Scientist: The target is a PrcB C-terminal domain-containing protein from Planctomycetota.

Target sequence: MLVGAVAIVGCQLDKPGPTTLPADAEELPILWQTSGTYSRLTKAVRLVIRDAGTLAQVPLCEVPVNFETEMVLLAGLGPTPRSDCGIIIQQAWKKNGRIWVLERQVYPGSQMSSGLRPASPWTVVVVPRSDLDVEGYSSSPPRGLLLPGSPPH

Starting nanobody: QVQLVESGGGLVQAGGSLRLSCAVSGRTLSIFAVGWFRQAPGKEREFVAGITWSGGTTYVADSAKGRFTISRDNAKNSVYLQMDSLKPEDTALYYCAALFLQNPRYITSDVAYNYWGQGTQVTVSS

Folding the sequences together gives this model.
Amino acid sequence: MLVGAVAIVGCQLDKPGPTTLPADAEELPILWQTSGTYSRLTKAVRLVIRDAGTLAQVPLCEVPVNFETEMVLLAGLGPTPRSDCGIIIQQAWKKNGRIWVLERQVYPGSQMSSGLRPASPWTVVVVPRSDLDVEGYSSSPPRGLLLPGSPPH
Amino acid sequence: QVQLVESGGGLVQAGGSLRLSCAVSGRTLSIFAVGWFRQAPGKEREFVAGITWSGGTTYVADSAKGRFTISRDNAKNSVYLQMDSLKPEDTALYYCAALFLQNPRYITSDVAYNYWGQGTQVTVSS
Repeated sequence: MLVGAVAIVGCQLDKPGPTTLPADAEELPILWQTSGTYSRLTKAVRLVIRDAGTLAQVPLCEVPVNFETEMVLLAGLGPTPRSDCGIIIQQAWKKNGRIWVLERQVYPGSQMSSGLRPASPWTVVVVPRSDLDVEGYSSSPPRGLLLPGSPPH
Repeated sequence: QVQLVESGGGLVQAGGSLRLSCAVSGRTLSIFAVGWFRQAPGKEREFVAGITWSGGTTYVADSAKGRFTISRDNAKNSVYLQMDSLKPEDTALYYCAALFLQNPRYITSDVAYNYWGQGTQVTVSS
């Protein structure tokens, strides 16, 4: 626990350190990732996106993806009371016929922690394409994911 | 697989200088922001210096400002930490780390970093 850190609902501070894949795991390399503090996401979401039509339904950012060889993983925390808590995807790997994802909640540092405002943090990654199930991730966006008035597809 | 290997550590007297190197392999350096972190025995790991993906912006912790300079050489796939005016309190295991996340807000946040070296020891005697 960091001395003097403000407690953040829904944000977990992890110890830093070397990351090692599980035994017999095949790394799914992260080719690109970005994140944001604010969004129109109304709820927590975990999506694996394999086509441009699905990506267009969740317009968080421009994503440099070629869906012939790549796919997108998207994680959103949904509404949070604090703007200094974020999420990233730190690693992904194939094991036992599935893709596994290591997510981390992150804190940008003391000068950035003064932003005690409501937020909806998210991250988007590009990884090599695979048809394997991604544990904890859905291929279809849920209804009502974005603020009212968003297109239904 | 991305690998980071630190070198250049050692024993030096207070007031001396060392230059640490971080050689990156497996992927081109140009896709990473790079940070240096250090950990002294019994203390938490702390940020020392960082450099953006383009190399246009650097960050240096207050404890090292004016004494440490970070630089990158994409052609050699390497990042350097020049440490001058060394003090005994700089004694630590120094790590380089690479960050994919395209968001400079997190350059000082060790949890955000994807790949880490094994570290190189710096010992500053009085």

Colleague: None of these binders has been made or tested; the structures and binding effects are all predictions.

Scientist: Numbering each chain sequentially, does Y106R in the binder's CDR3 weaken or strengthen association?

Colleague: It weakens it sharply in the prediction. Binder Tyr106 lies against target Val106, Tyr107 and Pro108, while the arginine variant has no reliable placement. A flexible, charged chain probably suits that largely nonpolar patch less than a ring does.

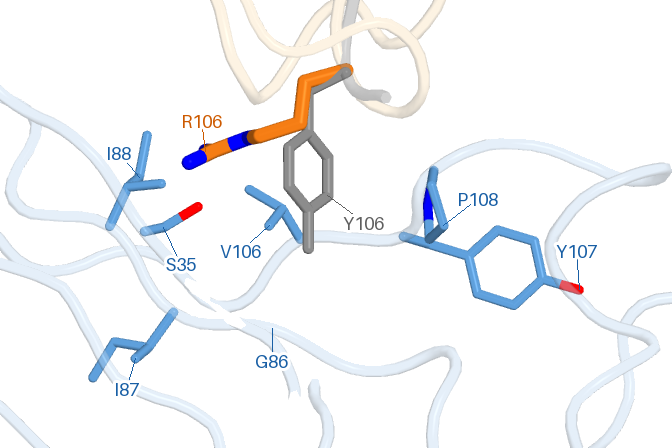
Y106R overlaid on the earlier pose near target Val106, Tyr107 and Pro108, with the old side chain gray, the new one orange and target residues blue. Dashes in these pictures mark polar contacts in a single prediction; the text goes by what most predictions agree on, which may be fewer bonds.

Scientist: Is the effect of R27S/L101I/Y106F on affinity positive, negative or null?

Colleague: Strongly negative, as modelled. In the starting design, CDR1's Arg27 hydrogen-bonds to the target's Ile30 backbone, and CDR3's Leu101 nestles against target Gln33, Thr34, Ser35 and Ile88. The changes shorten the first, move the branch of the second and remove Tyr106's hydroxyl. No dependable pose emerges, and the blame can't be apportioned.

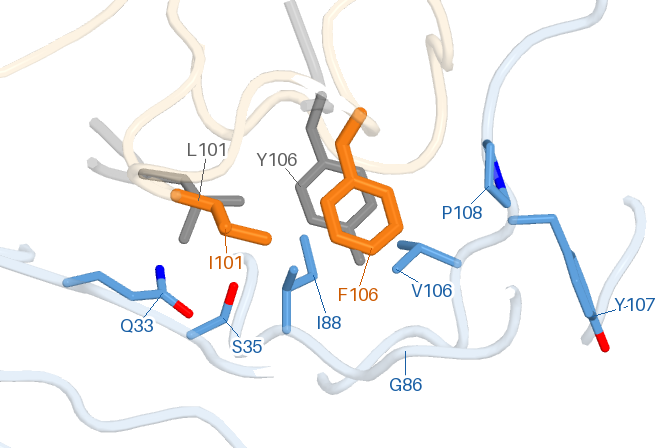
Y106F and L101I beside target Gln33, Ile88 and Val106.

Scientist: In which direction does F100L, in CDR3, push binding?

Colleague: Steeply downward, by prediction. Binder Phe100 rests on Ile30 in a target loop. Leucine is also hydrophobic, though smaller, yet the complex becomes uncertain. That contact alone doesn't explain so large a drop.

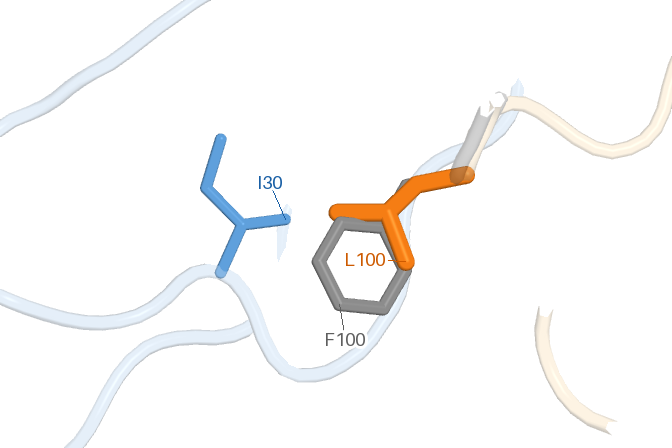
F100L overlaid on the earlier pose near target Ile30.

Scientist: Is Y106G a gain-of-affinity change?

Colleague: No, expected affinity falls greatly. Glycine leaves no side chain to cover target Val106 through Pro108 and may loosen CDR3 too. The binder's position is left unresolved.

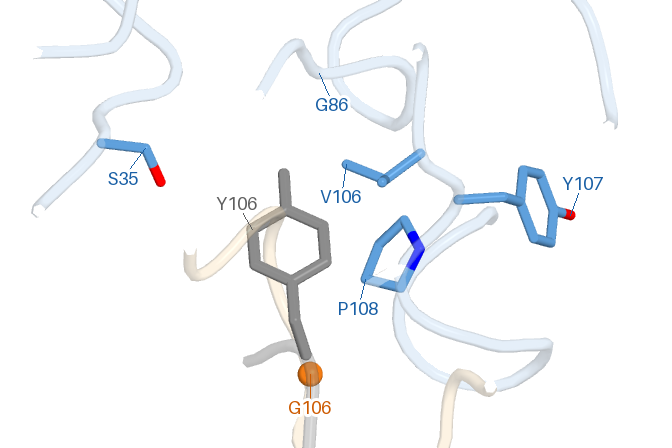
Y106G overlaid on the earlier pose near target Val106, Tyr107 and Pro108.

Scientist: Is the R27K/Y106V/Y113R candidate a weaker or stronger partner?

Colleague: A much weaker one is predicted, with no trustworthy pose. Lysine keeps the charge at binder position 27, but valine is far smaller than the ring at 106. CDR3's Tyr113 bonds to target Gln90 through its backbone, which arginine could in principle do too. Losing the ring is a plausible cause, though not isolated here.

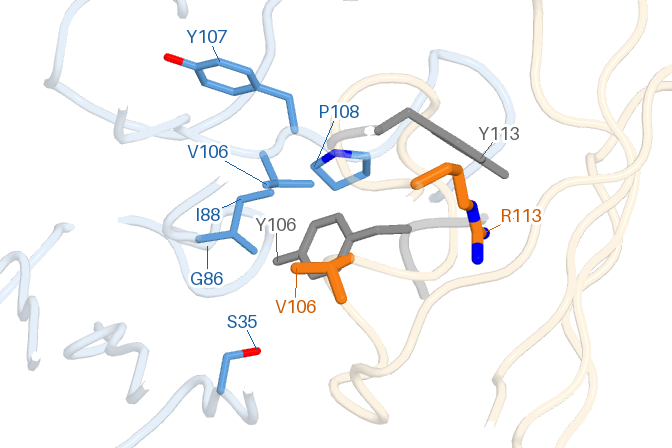
Y106V and Y113R with target Ile88, Val106 and Pro108.

Scientist: True or false: compared with the best design so far, S54K/L99A/F100L changes binding very little.

Colleague: False; predicted binding improves greatly, and this becomes the best design so far. Binder positions 54 in CDR2 and 99 in CDR3 make no lasting target contact before or after, and Leu100 sits on target Ile30 as phenylalanine did.

Scientist: How does that square with F100L alone?

Colleague: Its effect evidently depends on one or both companions. A smaller neighbour at 99 might let CDR3 settle differently, but the contacts don't explain the gain.

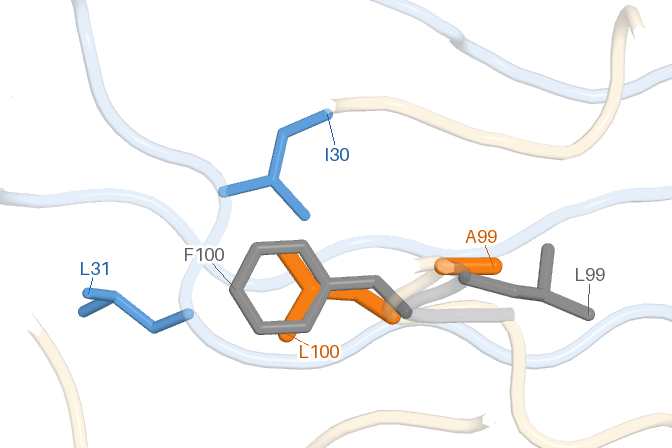
F100L and L99A near target Ile30 and Leu31.

Scientist: With those carried forward, does R105L/Y106L/N114A in CDR3 weaken or strengthen association?

Colleague: It weakens it greatly in the model, leaving no credible pose. Binder Arg105 hydrogen-bonds to target Thr37 and leans on Pro108, while binder Asn114 bonds to the target's Gln90 backbone. Leucine and alanine side chains can't form those bonds, and the ring at 106 goes too, so any of these losses could matter.

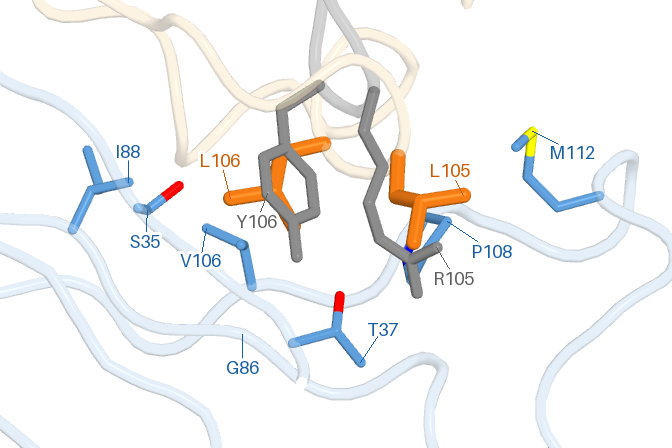
Y106L and R105L with target Thr37, Val106 and Pro108.

Scientist: Is the effect of V111Y, also in CDR3, positive, negative or null?

Colleague: Positive for predicted affinity, so it joins the best design so far. Binder Val111 touches target Pro16, Arg104 and Val106. Tyrosine gives up Val106 but keeps the others and the backbone bond to target Gln90. Its broad ring may fit better against proline and arginine. Elsewhere, binder Trp116 gains backbone pairing with target Thr19, although binder Gln102 loses a bond to target Thr34, and binder Asp110 leaves target Pro16.

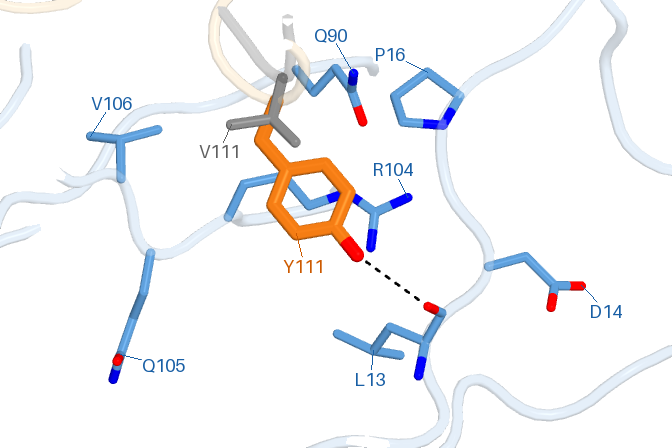
V111Y among target Pro16, Gln90, Arg104 and Val106.

Scientist: In which direction does Y59W/L100A/Y113P push binding?

Colleague: Far downward, in the prediction. CDR2's Tyr59 rests on target Met112, where tryptophan makes no stable contact. Binder Ala100 only grazes target Ile30 and Gln33. Binder Pro113 loses the backbone bond to target Gln90, perhaps because proline has no amide hydrogen to donate. All three sites suffer, so none can be singled out.

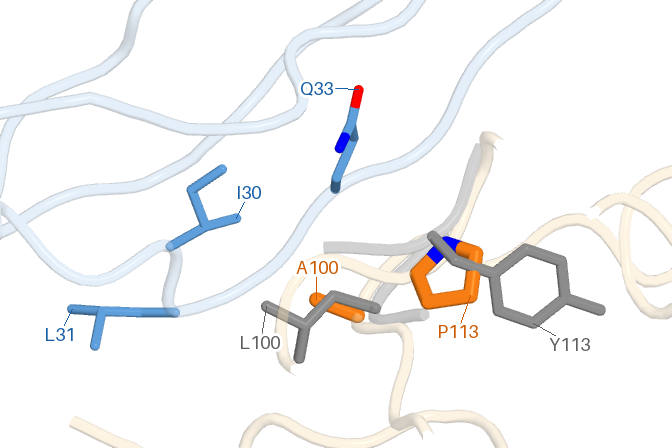
L100A and Y113P near target Ile30, Leu31 and Gln33.

Scientist: Is L100T/Y106L/Y115N a gain-of-affinity combination?

Colleague: No, computed affinity drops heavily and the docking is uncertain. CDR3's Tyr115 lies on target Thr19 and hydrogen-bonds to Glu27, a span asparagine is probably too short for. The candidate also trims the binder's nonpolar surface facing target Ile30 and Val106.

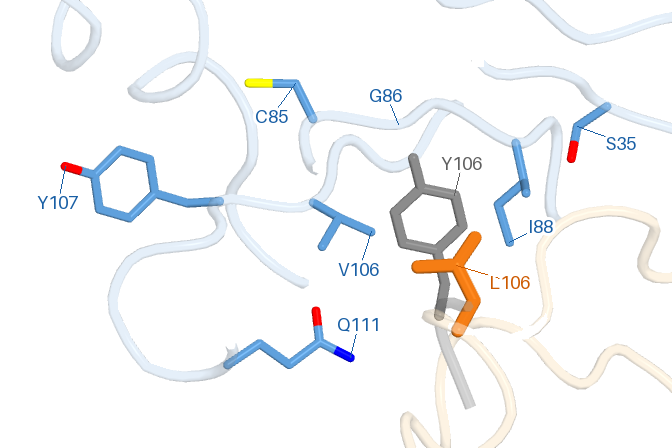
Y106L beside target Ile88, Val106 and Tyr107.

Scientist: Is L101I/T108I/Y113R a weaker or stronger partner?

Colleague: Much weaker, the prediction suggests, with no settled pose. CDR3's Thr108 hydrogen-bonds to the target's Gly109 backbone, and isoleucine lacks its hydroxyl. Isoleucine at binder position 101 might also fit poorly against the target's Gln33 strand. Both L101I and Y113R appear in earlier losing candidates, but never alone.

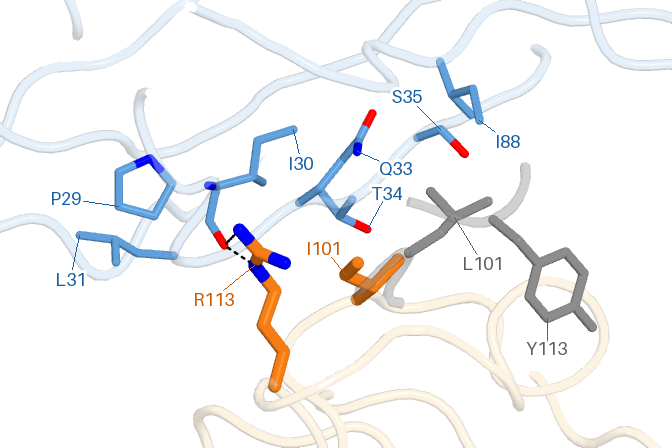
L101I and Y113R with target Ile30, Gln33 and Ile88.

Scientist: True or false: D110W in CDR3 changes binding very little.

Colleague: False; modelled binding deteriorates badly. Binder Asp110 forms a salt bridge with target Lys15. Tryptophan instead lies against target Gly17 and Arg104, the binder shifts, and its Gln102 loses backbone pairing with target Gln33. The new packing apparently can't make up for the lost charge pair and the displacement.

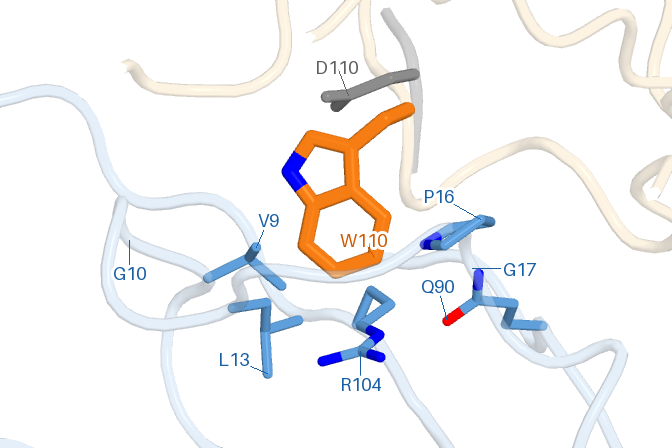
D110W near target Pro16, Gly17 and Arg104.

Scientist: Does Y106E/T108S/Y111Q weaken or strengthen association?

Colleague: It is predicted to weaken it severely, and no convincing complex forms. Serine keeps a hydroxyl that could reach target Gly109, but both binder rings give way to flexible polar chains. Those probably cover target Val106, Pro108 and Pro16 poorly, though the effects can't be separated.

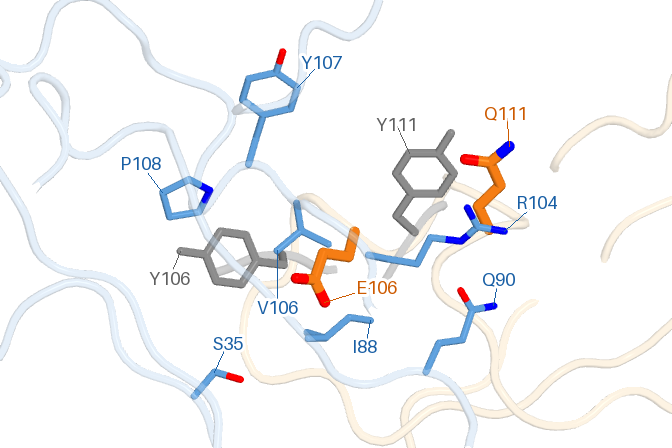
Y111Q and Y106E with target Arg104, Val106 and Pro108.

Scientist: Is the effect of A99R/L100R/Y111V positive, negative or null?

Colleague: Strongly negative for computed affinity. Binder Arg99 makes no lasting target contact, while Arg100 stretches along target Ile30, Leu31 and Trp32 and bonds to the Leu31 backbone. Binder Val111 keeps target Gln90 and Arg104 but loses Pro16, and binder Thr108 and Tyr115 lose contacts too. Extra contacts at one position don't guarantee a better interface.

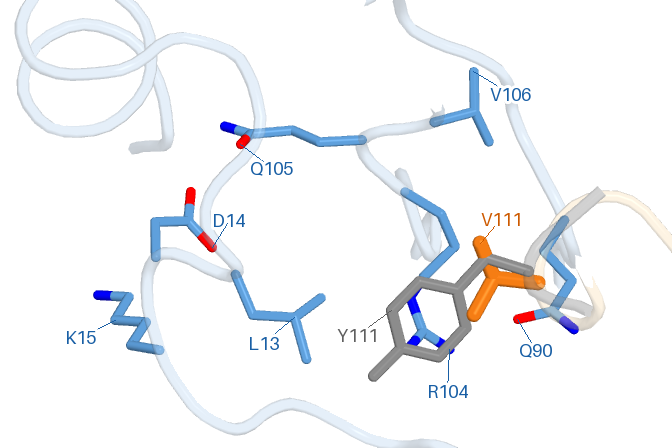
Y111V near target Gln90, Arg104 and Val106.

Scientist: In which direction does Y106F alone push binding?

Colleague: Downward in the prediction, though less than the other single changes there. Phenylalanine still covers target Val106, Tyr107 and Pro108, and adds Gly86. The ring seems to do much of the work. The hydroxyl apparently helps too, but no hydrogen bond from it shows why.

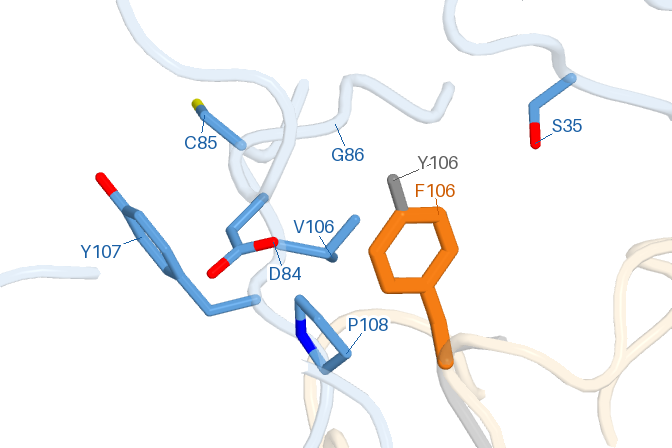
Y106F beside target Gly86, Val106, Tyr107 and Pro108.

Scientist: Is S109V in CDR3 a gain-of-affinity change?

Colleague: No, it greatly reduces predicted affinity. Serine and valine both touch target Val106, but the binder's Arg45, Tyr106 and Tyr115 lose contacts with target Pro16, Tyr107 and Thr19 respectively. Despite new contacts from binder Arg27 and Tyr111, the branched side chain may be nudging the loop out of its best fit.

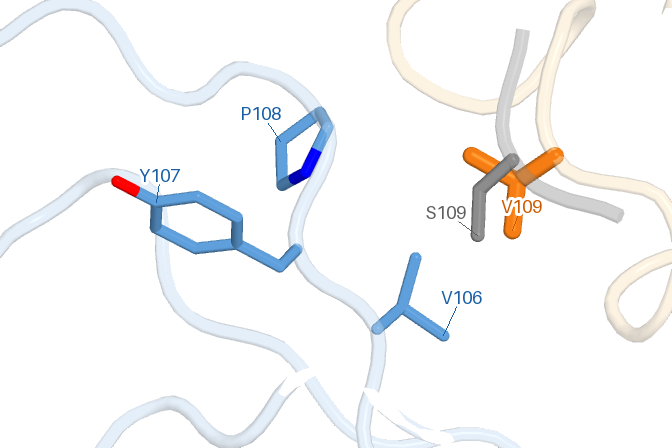
S109V next to target Val106, Tyr107 and Pro108.

Scientist: Is the Y115F candidate a weaker or stronger partner?

Colleague: Far weaker, as modelled. Without the hydroxyl, the binder's ring loses both the bond to target Glu27 and its hold on Thr19. Neighbouring binder Trp116 also loses its backbone bonds to that threonine, though binder Gln102 gains bonds to target Trp32 and Thr34. The hydroxyl probably anchors this end of CDR3.

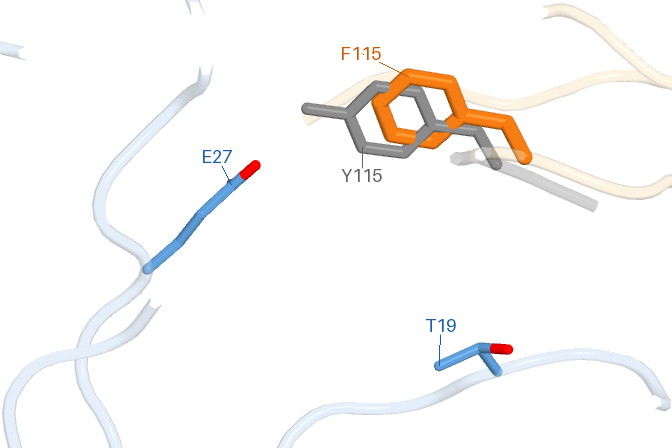
Y115F with target Thr19 and Glu27.

Scientist: True or false: N103Y in CDR3 changes binding very little.

Colleague: False; predicted binding falls a long way. Binder Asn103 hydrogen-bonds to both the backbone and side chain of target Ser35. Tyrosine lies across target Ser35 and Gly36 and bonds to Thr37 instead. The compact amide may secure that strand better, though the contacts don't fully explain the size of the loss.

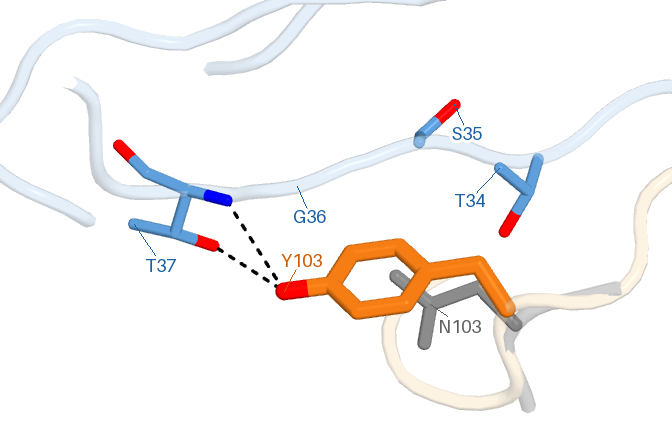
N103Y along target Ser35, Gly36 and Thr37.

Scientist: Which design comes out best overall?

Colleague: The one carrying S54K/L99A/F100L/V111Y, with a confidently modelled interface and far better predicted binding than the start.

Final sequence: QVQLVESGGGLVQAGGSLRLSCAVSGRTLSIFAVGWFRQAPGKEREFVAGITWKGGTTYVADSAKGRFTISRDNAKNSVYLQMDSLKPEDTALYYCAAALLQNPRYITSDYAYNYWGQGTQVTVSS

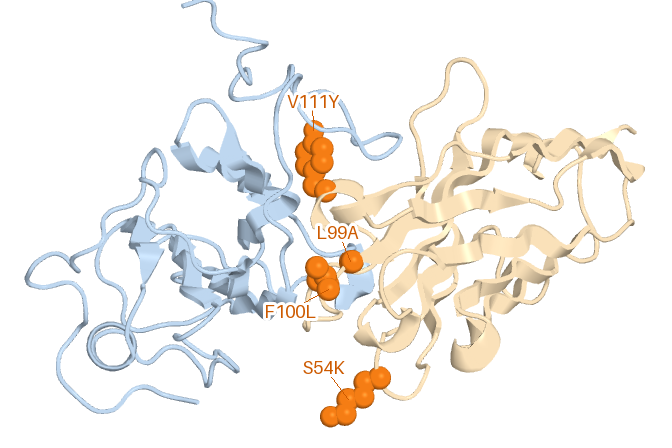
The whole final complex, with the target pale blue, the binder pale orange and the side chains that differ from the start as orange spheres.

Scientist: What does this target want from a binder?

Colleague: The predictions favor a CDR3 that carries most of the interface, with three tyrosines: position 106 on target Val106 through Pro108, 111 against target Pro16 and Arg104, and 115 bonded to target Glu27. They also favor binder Asn103 for target Ser35, an acidic residue at 110 for target Lys15, and a small serine at 109.

The best design keeps Leu101 against the target's Gln33 strand, along with backbone bonds from binder 102, 111, 113 and 116 to target Gln33, Gln90 and Thr19. Leucine at 100 is favored over target Ile30 only in the company of Lys54 and Ala99.

The predictions argue against nonaromatic residues at binder position 106, removing the hydroxyl at 106 or 115, and adding bulk at 103, 109 or 110. Proline at 113 is suspect too, though it appears only alongside other changes.